The target was a PqqD family protein from Eubacteriales, or possibly one domain of it: MNLEKIPQSKTLNWQVKGGYVLINALSGKLMMNETSSLIWRKIDGSLSIQEIIEEIFQEYKKDNTIKYIEEIVCEAIQDFIDKGLLILKEEDDLDGWLQYE

The starting design was a 92-residue minibinder: NSSSSSSSLTFTIFISKRLADRFMRLIEEYAGDDVELEPEQDGDYVIIRIEDLNPENSEDYMIEIIIKALTEVRKGLPLGSDDVKSISFSVQ

Computed backbone of the complex, before any changes:
Amino acid sequence: MNLEKIPQSKTLNWQVKGGYVLINALSGKLMMNETSSLIWRKIDGSLSIQEIIEEIFQEYKKDNTIKYIEEIVCEAIQDFIDKGLLILKEEDDLDGWLQYE
Amino acid sequence: NSSSSSSSLTFTIFISKRLADRFMRLIEEYAGDDVELEPEQDGDYVIIRIEDLNPENSEDYMIEIIIKALTEVRKGLPLGSDDVKSISFSVQ
């Protein structure tokens, strides 16, 4: 996974309850687990994957290595992509994916 | 919220085998006779269907029960544990 890419959510129709992210999809609602919810909330269309990893590492570095944080962030982002919840954008066009469909 | 409280609601949760029993017991403790649980093993995970049998329960109420149970079974577990893979739910 290219850590310089900038993830962008494909929906604004989501909310947080008790630390868990709930997304309203056409087929129903998706609730993310605690770790995925933490990572999802970092996805703002501005931070690269590397920057997201560094932010989470700074908060959780007491008990976690940066390599472990990278592993769980990349796994979560790939899962979001596989579910159609986000795209990875180039740095020069944050909304370019929407133009292509 | 027109589809969630007037008919049977079903929630589907993918949870690791090692947490599934405790999660289901908590759901039964919190919701009692209002729910029916249908576990199905899928590899290292259990797919738990939670059917809300009480038409007076709102979707938000059931979500809060699920969140309460998830929070309890994950208490003290490290960040990034694979004990809960993903959680999805739908209205029948």

The site had two parts. On the target's strands, Lys17, Tyr20, Leu22, Lys29 and Met31 met the binder's second helix and fourth strand. On the target's helices, Thr35, Tyr60, Tyr68 and Ile72 met a binder loop.

Every structure and every effect on binding here was computed, and none was measured. Each round mutated the best design so far, the parent sequence, and was compared with it.

## Round 1: Loop and strand

We began with L79F/S88K. The binder's Leu79 packed against target Thr35, Tyr60 and Ile72, with a backbone hydrogen bond to Tyr68, while Ser88 grazed Lys29 and Leu30. The predicted interface was about as good as the parent's.

Phe79 kept those contacts and also reached Ile56 and Ile69, and Lys88 only brushed Lys29. The pocket apparently had room for a ring, but the pair brought no gain and was dropped.

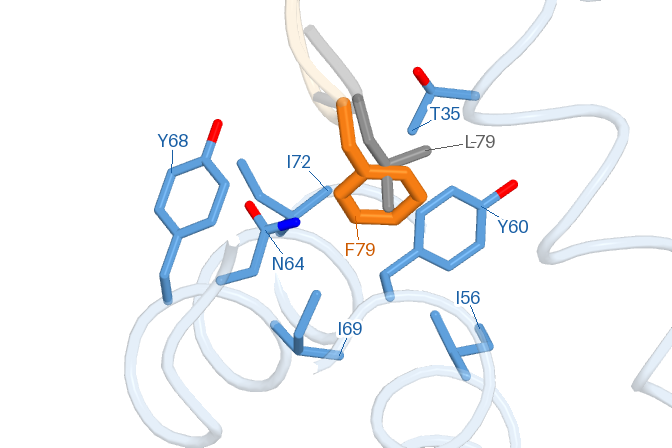
L79F beside target Thr35, Tyr60 and Ile72, with the old side chain gray, the new one orange and target residues blue. Dashes in these pictures mark polar contacts in a single prediction; the text goes by what most predictions agree on, which may be fewer bonds.

## Round 2: Three hydrophobic positions

Next came I63T/L70F/F89Y. The binder's Ile63 rested on target Leu22, and Leu70 on Tyr20. Phe89 lay against Leu22, Lys29 and Met31, pairing its backbone with Lys29. We'd expect this variant to bind on par with the parent, which stayed.

Thr63 made only glancing contact and Tyr89 lost Met31, but Phe70 picked up Met31 and binder Thr71 hydrogen-bonded to Tyr20. Gains and losses may have cancelled.

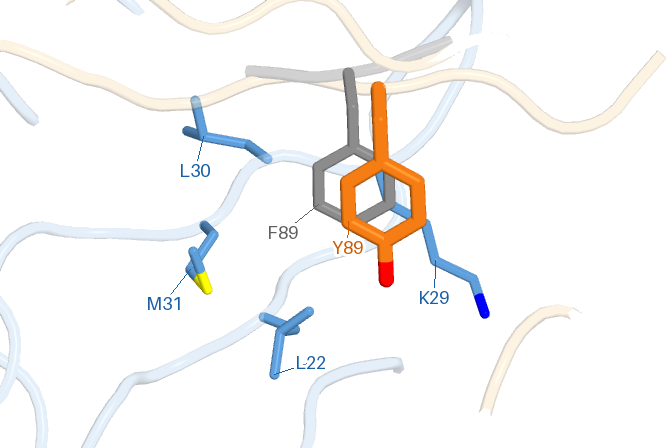
F89Y with target Leu22, Lys29, Leu30 and Met31.

## Round 3: Along the fourth strand

In V84P/S86V/F89E, binder Val84 had packed on and hydrogen-bonded to target Asn33, Ser86 had skimmed Met31 and Lys83, and Phe89 had covered Leu22, Lys29 and Met31. The computed verdict was worse, so the parent stayed.

Pro84 shifted to Glu75 and Ala76, binder Asp83 took over bonding to Asn33, and Val86 met Leu30 and Lys83. Glu89 packed only on Lys29, without the backbone pairing. A charge probably suited this greasy patch poorly, though three mutations shared the blame.

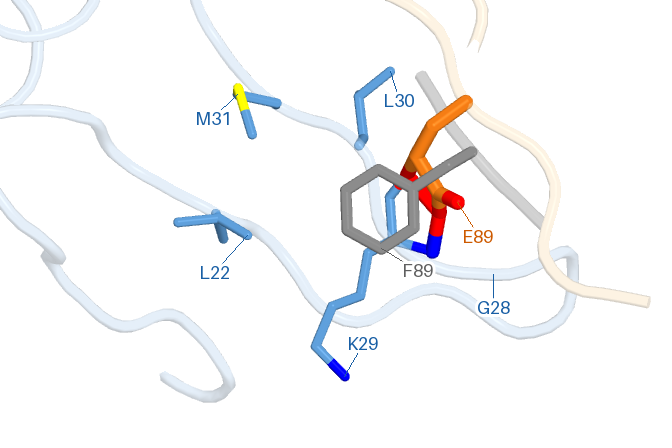
F89E with target Leu22, Lys29 and Met31.

## Round 4: Position 89

F89W changed only the binder ring lying on target Leu22, Lys29 and Met31. Incorporating it was predicted to boost affinity, and it became the parent sequence.

Trp89 kept all of those contacts, including the backbone pairing, and added Leu30. The broader indole probably buried more of the nonpolar surface.

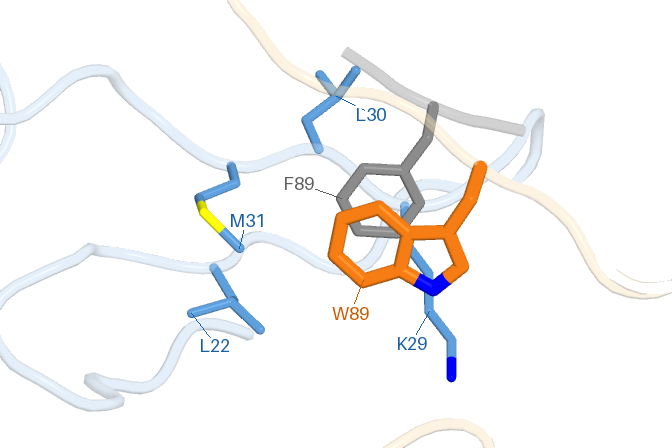
F89W with target Leu22, Lys29, Leu30 and Met31.

## Round 5: Two loop residues

S81K/D82V replaced binder Ser81, which grazed target Thr35 and Tyr68, and Asp82, which had no lasting contact. So edited, the binder was predicted to bind less strongly, and the pair was dropped.

Lys81 brushed Asn33, Thr35 and Glu75, and Val82 made no stable contact. The contacts did not explain the loss.

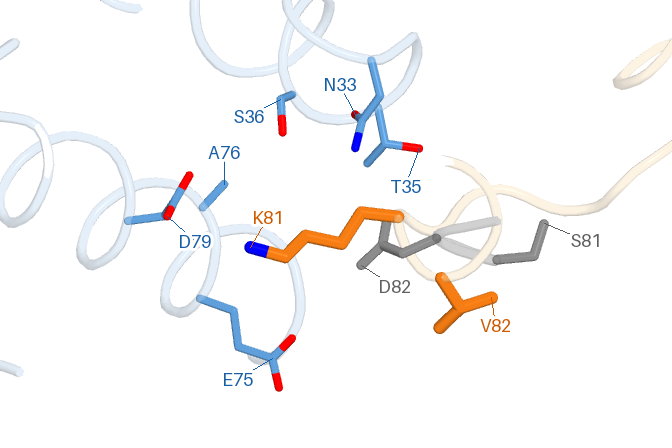
S81K/D82V near target Asn33, Thr35 and Glu75, with the old binder laid onto the new pose.

## Round 6: Position 59

E59F replaced a binder glutamate that packed against target Lys29 and formed a salt bridge with it. The modelled interface came out worse than the parent's, and Glu59 stayed.

Phe59 settled on Leu22, and binder Ile63 gained Met31. The new packing apparently could not repay the lost charge pair.

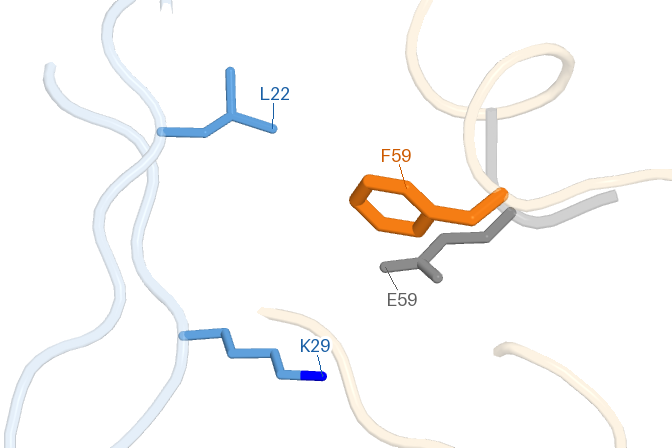
E59F with target Leu22 and Lys29.

## Round 7: Helix, loop and strand

R74N/L79H/W89D changed binder Arg74, salt-bridged to target Glu34, together with Leu79 in the helical pocket and Trp89 on the strands. We'd expect far weaker binding than the parent's, and the variant was discarded.

No reliable pose emerged, so there were no contacts to read. Making two hydrophobic anchors polar at once was a plausible cause.

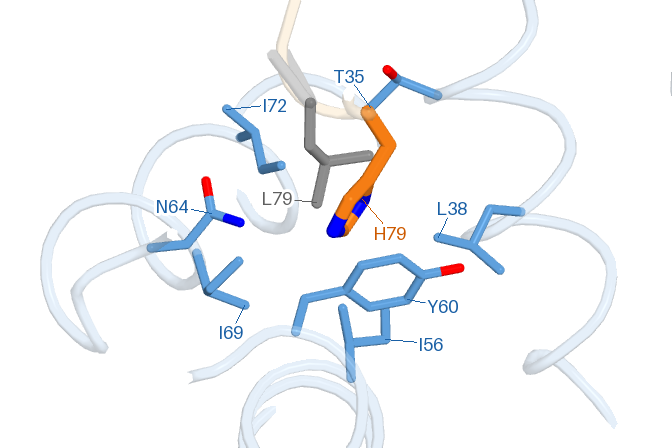
L79H with target Thr35, Leu38, Tyr60 and Ile72.

## Round 8: Position 89 again

W89V replaced the binder's indole, which spanned target Leu22, Lys29, Leu30 and Met31. The prediction came back worse, and Trp89 stayed.

Val89 kept its packing and backbone bond with Lys29 but lost the other three partners. Being hydrophobic was apparently not enough here without the reach of a ring.

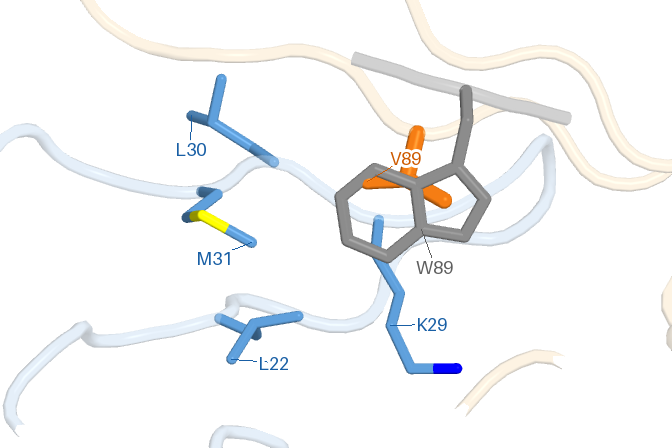
W89V with target Leu22, Lys29, Leu30 and Met31.

## Round 9: Positions 14 and 79

F14K/L79I combined binder Phe14, which had no stable target contact, with Leu79, which sat against Thr35, Tyr60 and Ile72. The pair was predicted to raise affinity, and both mutations entered the parent sequence.

Ile79 traded Thr35 for Leu38 and kept Tyr60, Ile72 and the backbone bond to Tyr68, while Lys14 stayed out of the interface. Isoleucine's branching may have fitted the pocket better, though neither mutation was tested alone.

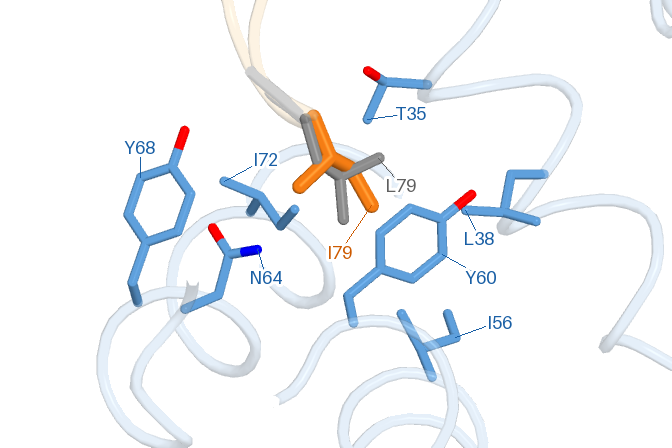
L79I with target Thr35, Leu38, Tyr60 and Ile72.

## Round 10: Position 65

I65V trimmed a residue in the binder's second helix that had no lasting target contact. The edited binder was expected to bind about as strongly, and the parent stayed.

Val65 made no contact either, so the missing methyl group probably mattered little.

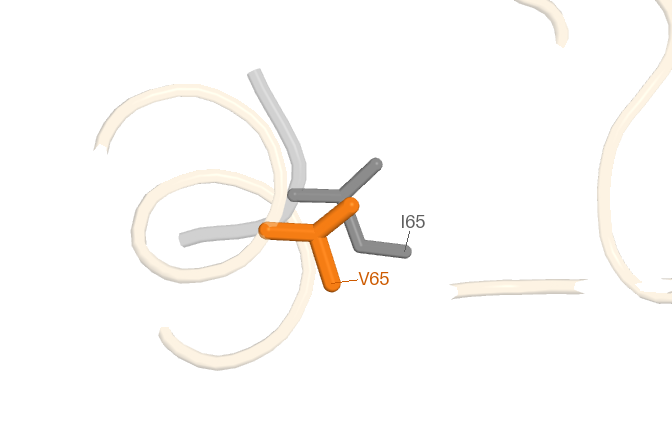
I65V, with no target residue close enough to draw.

## Round 11: Positions 10, 64 and 74

In T10V/E64D/R74M, binder Thr10 had no stable contact, Glu64 formed a salt bridge with target Lys17, and Arg74 formed one with Glu34. The predicted interface was better than the parent's, and all three were carried forward.

Asp64 kept its bridge, Met74 merely grazed Glu34, and Val10 stayed clear. Elsewhere, binder Asp60 gained a backbone hydrogen bond to Lys17, and Glu59 lost its packing on Lys29. A closer fit around Lys17 may have helped, but no single mutation could be credited. The Glu34 bridge seemed dispensable.

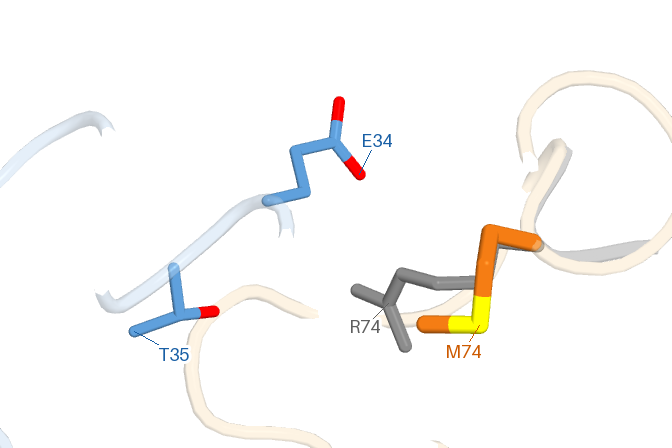
R74M with target Glu34 and Thr35.

## Round 12: Positions 70, 79 and 82

L70Y/I79E/D82E changed binder Leu70, on target Tyr20; Ile79, among Leu38, Tyr60 and Ile72; and Asp82, near the like-charged Glu75. We'd expect this variant to bind far more weakly, and it was set aside.

It gave no trustworthy pose. Burying a carboxylate at position 79 was the likeliest problem, although the other mutations could have contributed.

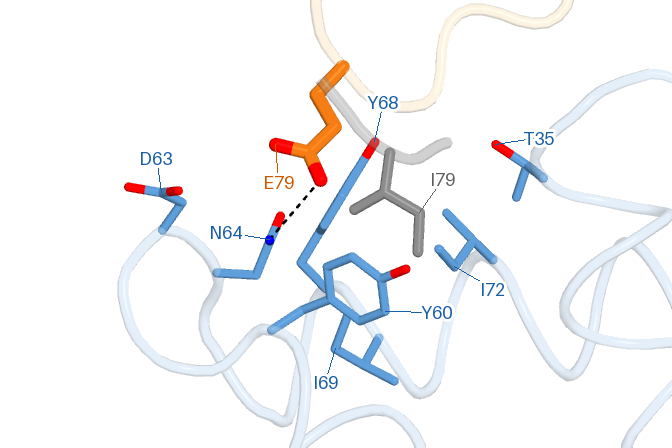
I79E with target Thr35, Tyr60, Tyr68 and Ile72.

## Round 13: Position 79

I79N changed only the binder residue packed against target Leu38, Tyr60 and Ile72 and backbone-bonded to Tyr68. The computed verdict was far worse, so Ile79 stayed.

Asn79 scarcely reached Tyr60, and neighboring Gly80 lost its backbone bond to Thr35. With the histidine and glutamate variants, this suggested that the pocket needed a nonpolar side chain, which also held the loop in place.

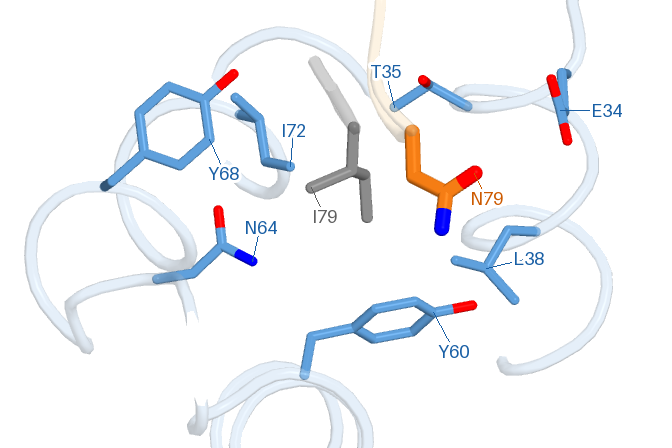
I79N with target Thr35, Leu38, Tyr60 and Ile72.

## Round 14: Two helix isoleucines

I66V/I67V shortened binder Ile66, on target Met31, and Ile67, on Lys17, Tyr20 and Met31. Incorporating both was predicted to leave affinity about unchanged, and the parent stayed.

Val66 lost its contact, while Val67 kept Tyr20 and Met31 and exchanged Lys17 for Gly18. This face seemed to tolerate slightly smaller hydrophobic residues.

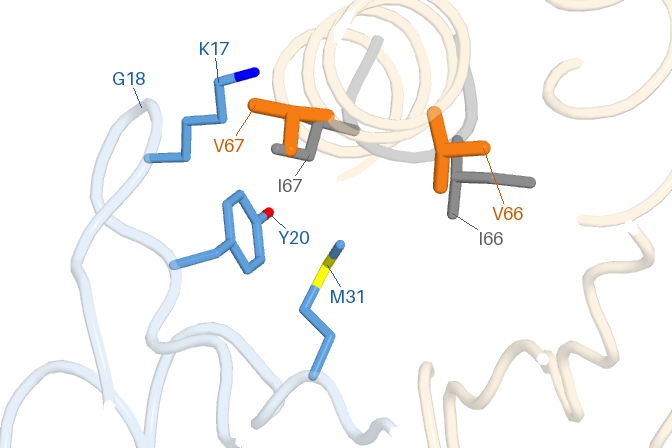
I66V/I67V with target Lys17, Gly18, Tyr20 and Met31.

## Round 15: Positions 84 and 88

V84S/S88P replaced binder Val84, which packed on and backbone-bonded to target Asn33, and Ser88, which skimmed Lys29 and Leu30. This binder was predicted to bind far less strongly and was discarded.

Ser84 kept the hydrogen bond but lost the packing, and Pro88 skimmed the same residues as before. Proline lacks a backbone NH and may have distorted the strand between Ile87 and Trp89, but the two effects were not separated.

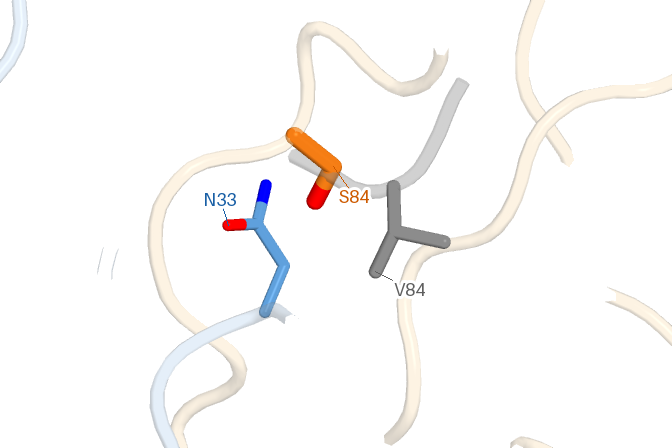
V84S with target Asn33.

## Round 16: Position 41

Q41V altered a residue on the binder's second strand with no stable target contact. The modelled interface roughly matched the parent's, so Gln41 stayed.

Val41 was also out of contact, which probably explained the tie.

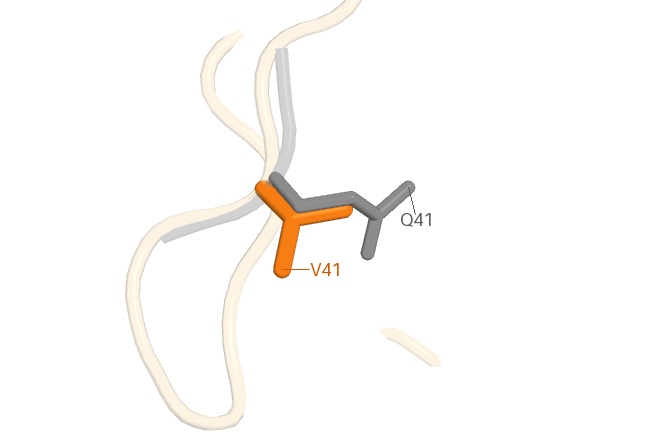
Q41V, with no target residue near enough to show.

## Round 17: Position 38

E38I replaced binder Glu38, another second-strand residue off the interface. We'd expect binding on par with the parent's, and the mutation was not kept.

Ile38 found no partner, so the lost charge apparently meant little to the target.

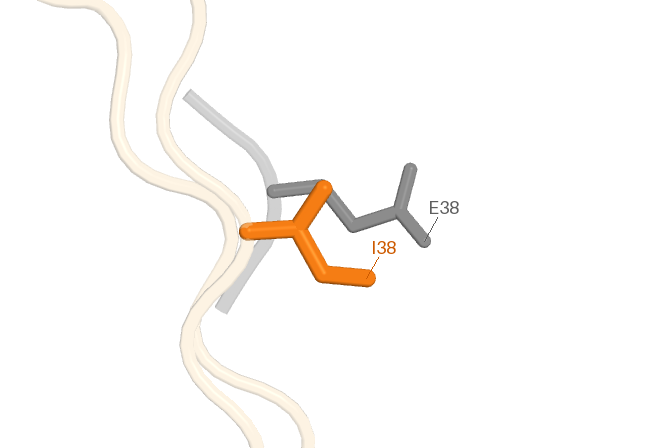
E38I, with no target residue within drawing range.

## Round 18: Positions 38, 66 and 90

In E38I/I66V/S90E, only binder Ile66 had a steady contact, with target Met31. The prediction showed no real difference, and the parent stayed.

None of the new residues held a contact. Ile66's packing again appeared expendable.

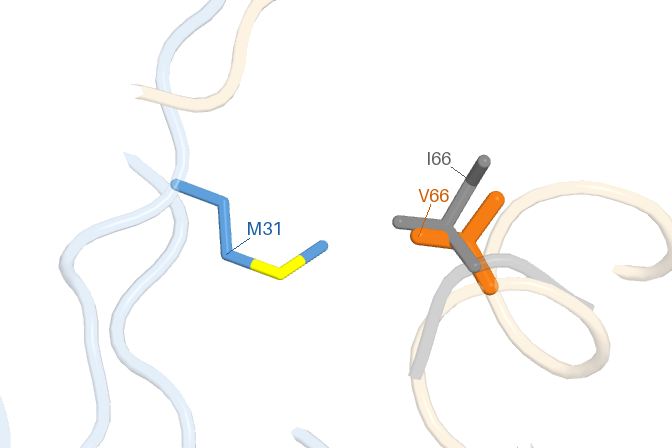
I66V with target Met31.

## Round 19: Positions 29 and 66

E29K/I66V reversed the charge of the binder's Glu29, off the interface in the first helix, and shortened Ile66, which lay on target Met31. Affinity was predicted to be essentially unaltered, and the parent stayed.

Neither new residue held a contact. Binder Ile67 and Ile87 probably covered Met31 well enough.

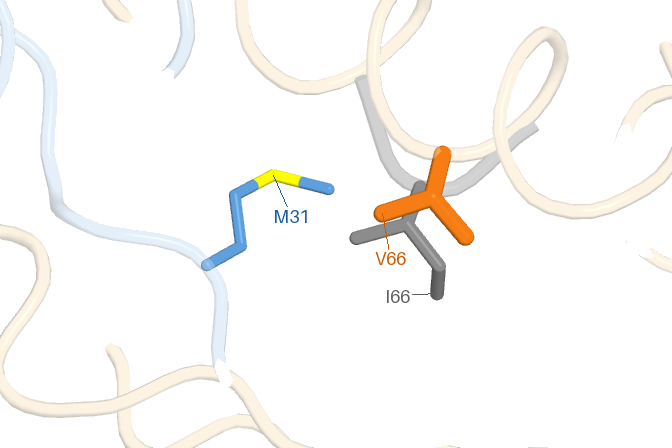
I66V beside target Met31.

The best design came from round 11 and carried T10V/F14K/E64D/R74M/L79I/F89W. It was predicted to bind far better than the start, with a confidently modelled interface.

Its sequence was: NSSSSSSSLVFTIKISKRLADRFMRLIEEYAGDDVELEPEQDGDYVIIRIEDLNPENSEDYMIDIIIKALTEVMKGLPIGSDDVKSISWSVQ

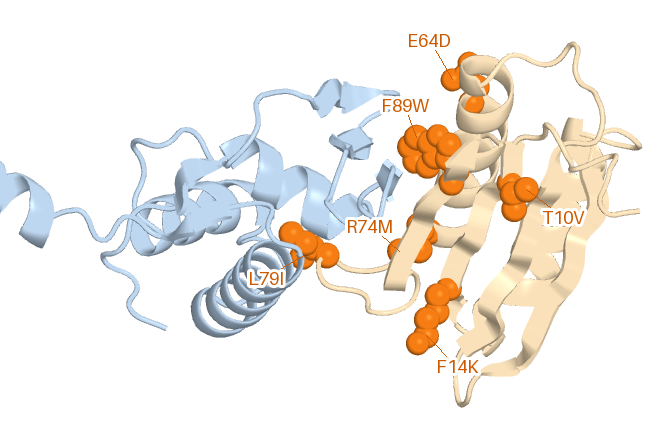
The final complex, with the target pale blue, the binder pale orange and side chains that differ from the start as orange spheres.

So what did this target want? The predictions favored two hydrophobic anchors on the binder. Position 89 needed a large aromatic, best tryptophan, across target Leu22, Lys29, Leu30 and Met31. Position 79 needed a nonpolar side chain against Tyr60 and Ile72, with isoleucine in the best design.

Around these, they favored hydrophobic helix residues at 63, 67 and 70 over Leu22, Met31 and Tyr20, and acids at 59, 60 and 64 facing Lys29 and Lys17. The binder's Ile87 and Trp89 paired their backbones with the target strand, while Val84 held Asn33. Ile66 and the bridge to Glu34 looked optional.

The predictions argued against polar or charged residues at either anchor, a small side chain at 89, and trading Glu59 for a ring. They also counselled caution with proline in or near the fourth strand and with changes to loop positions 81 and 82.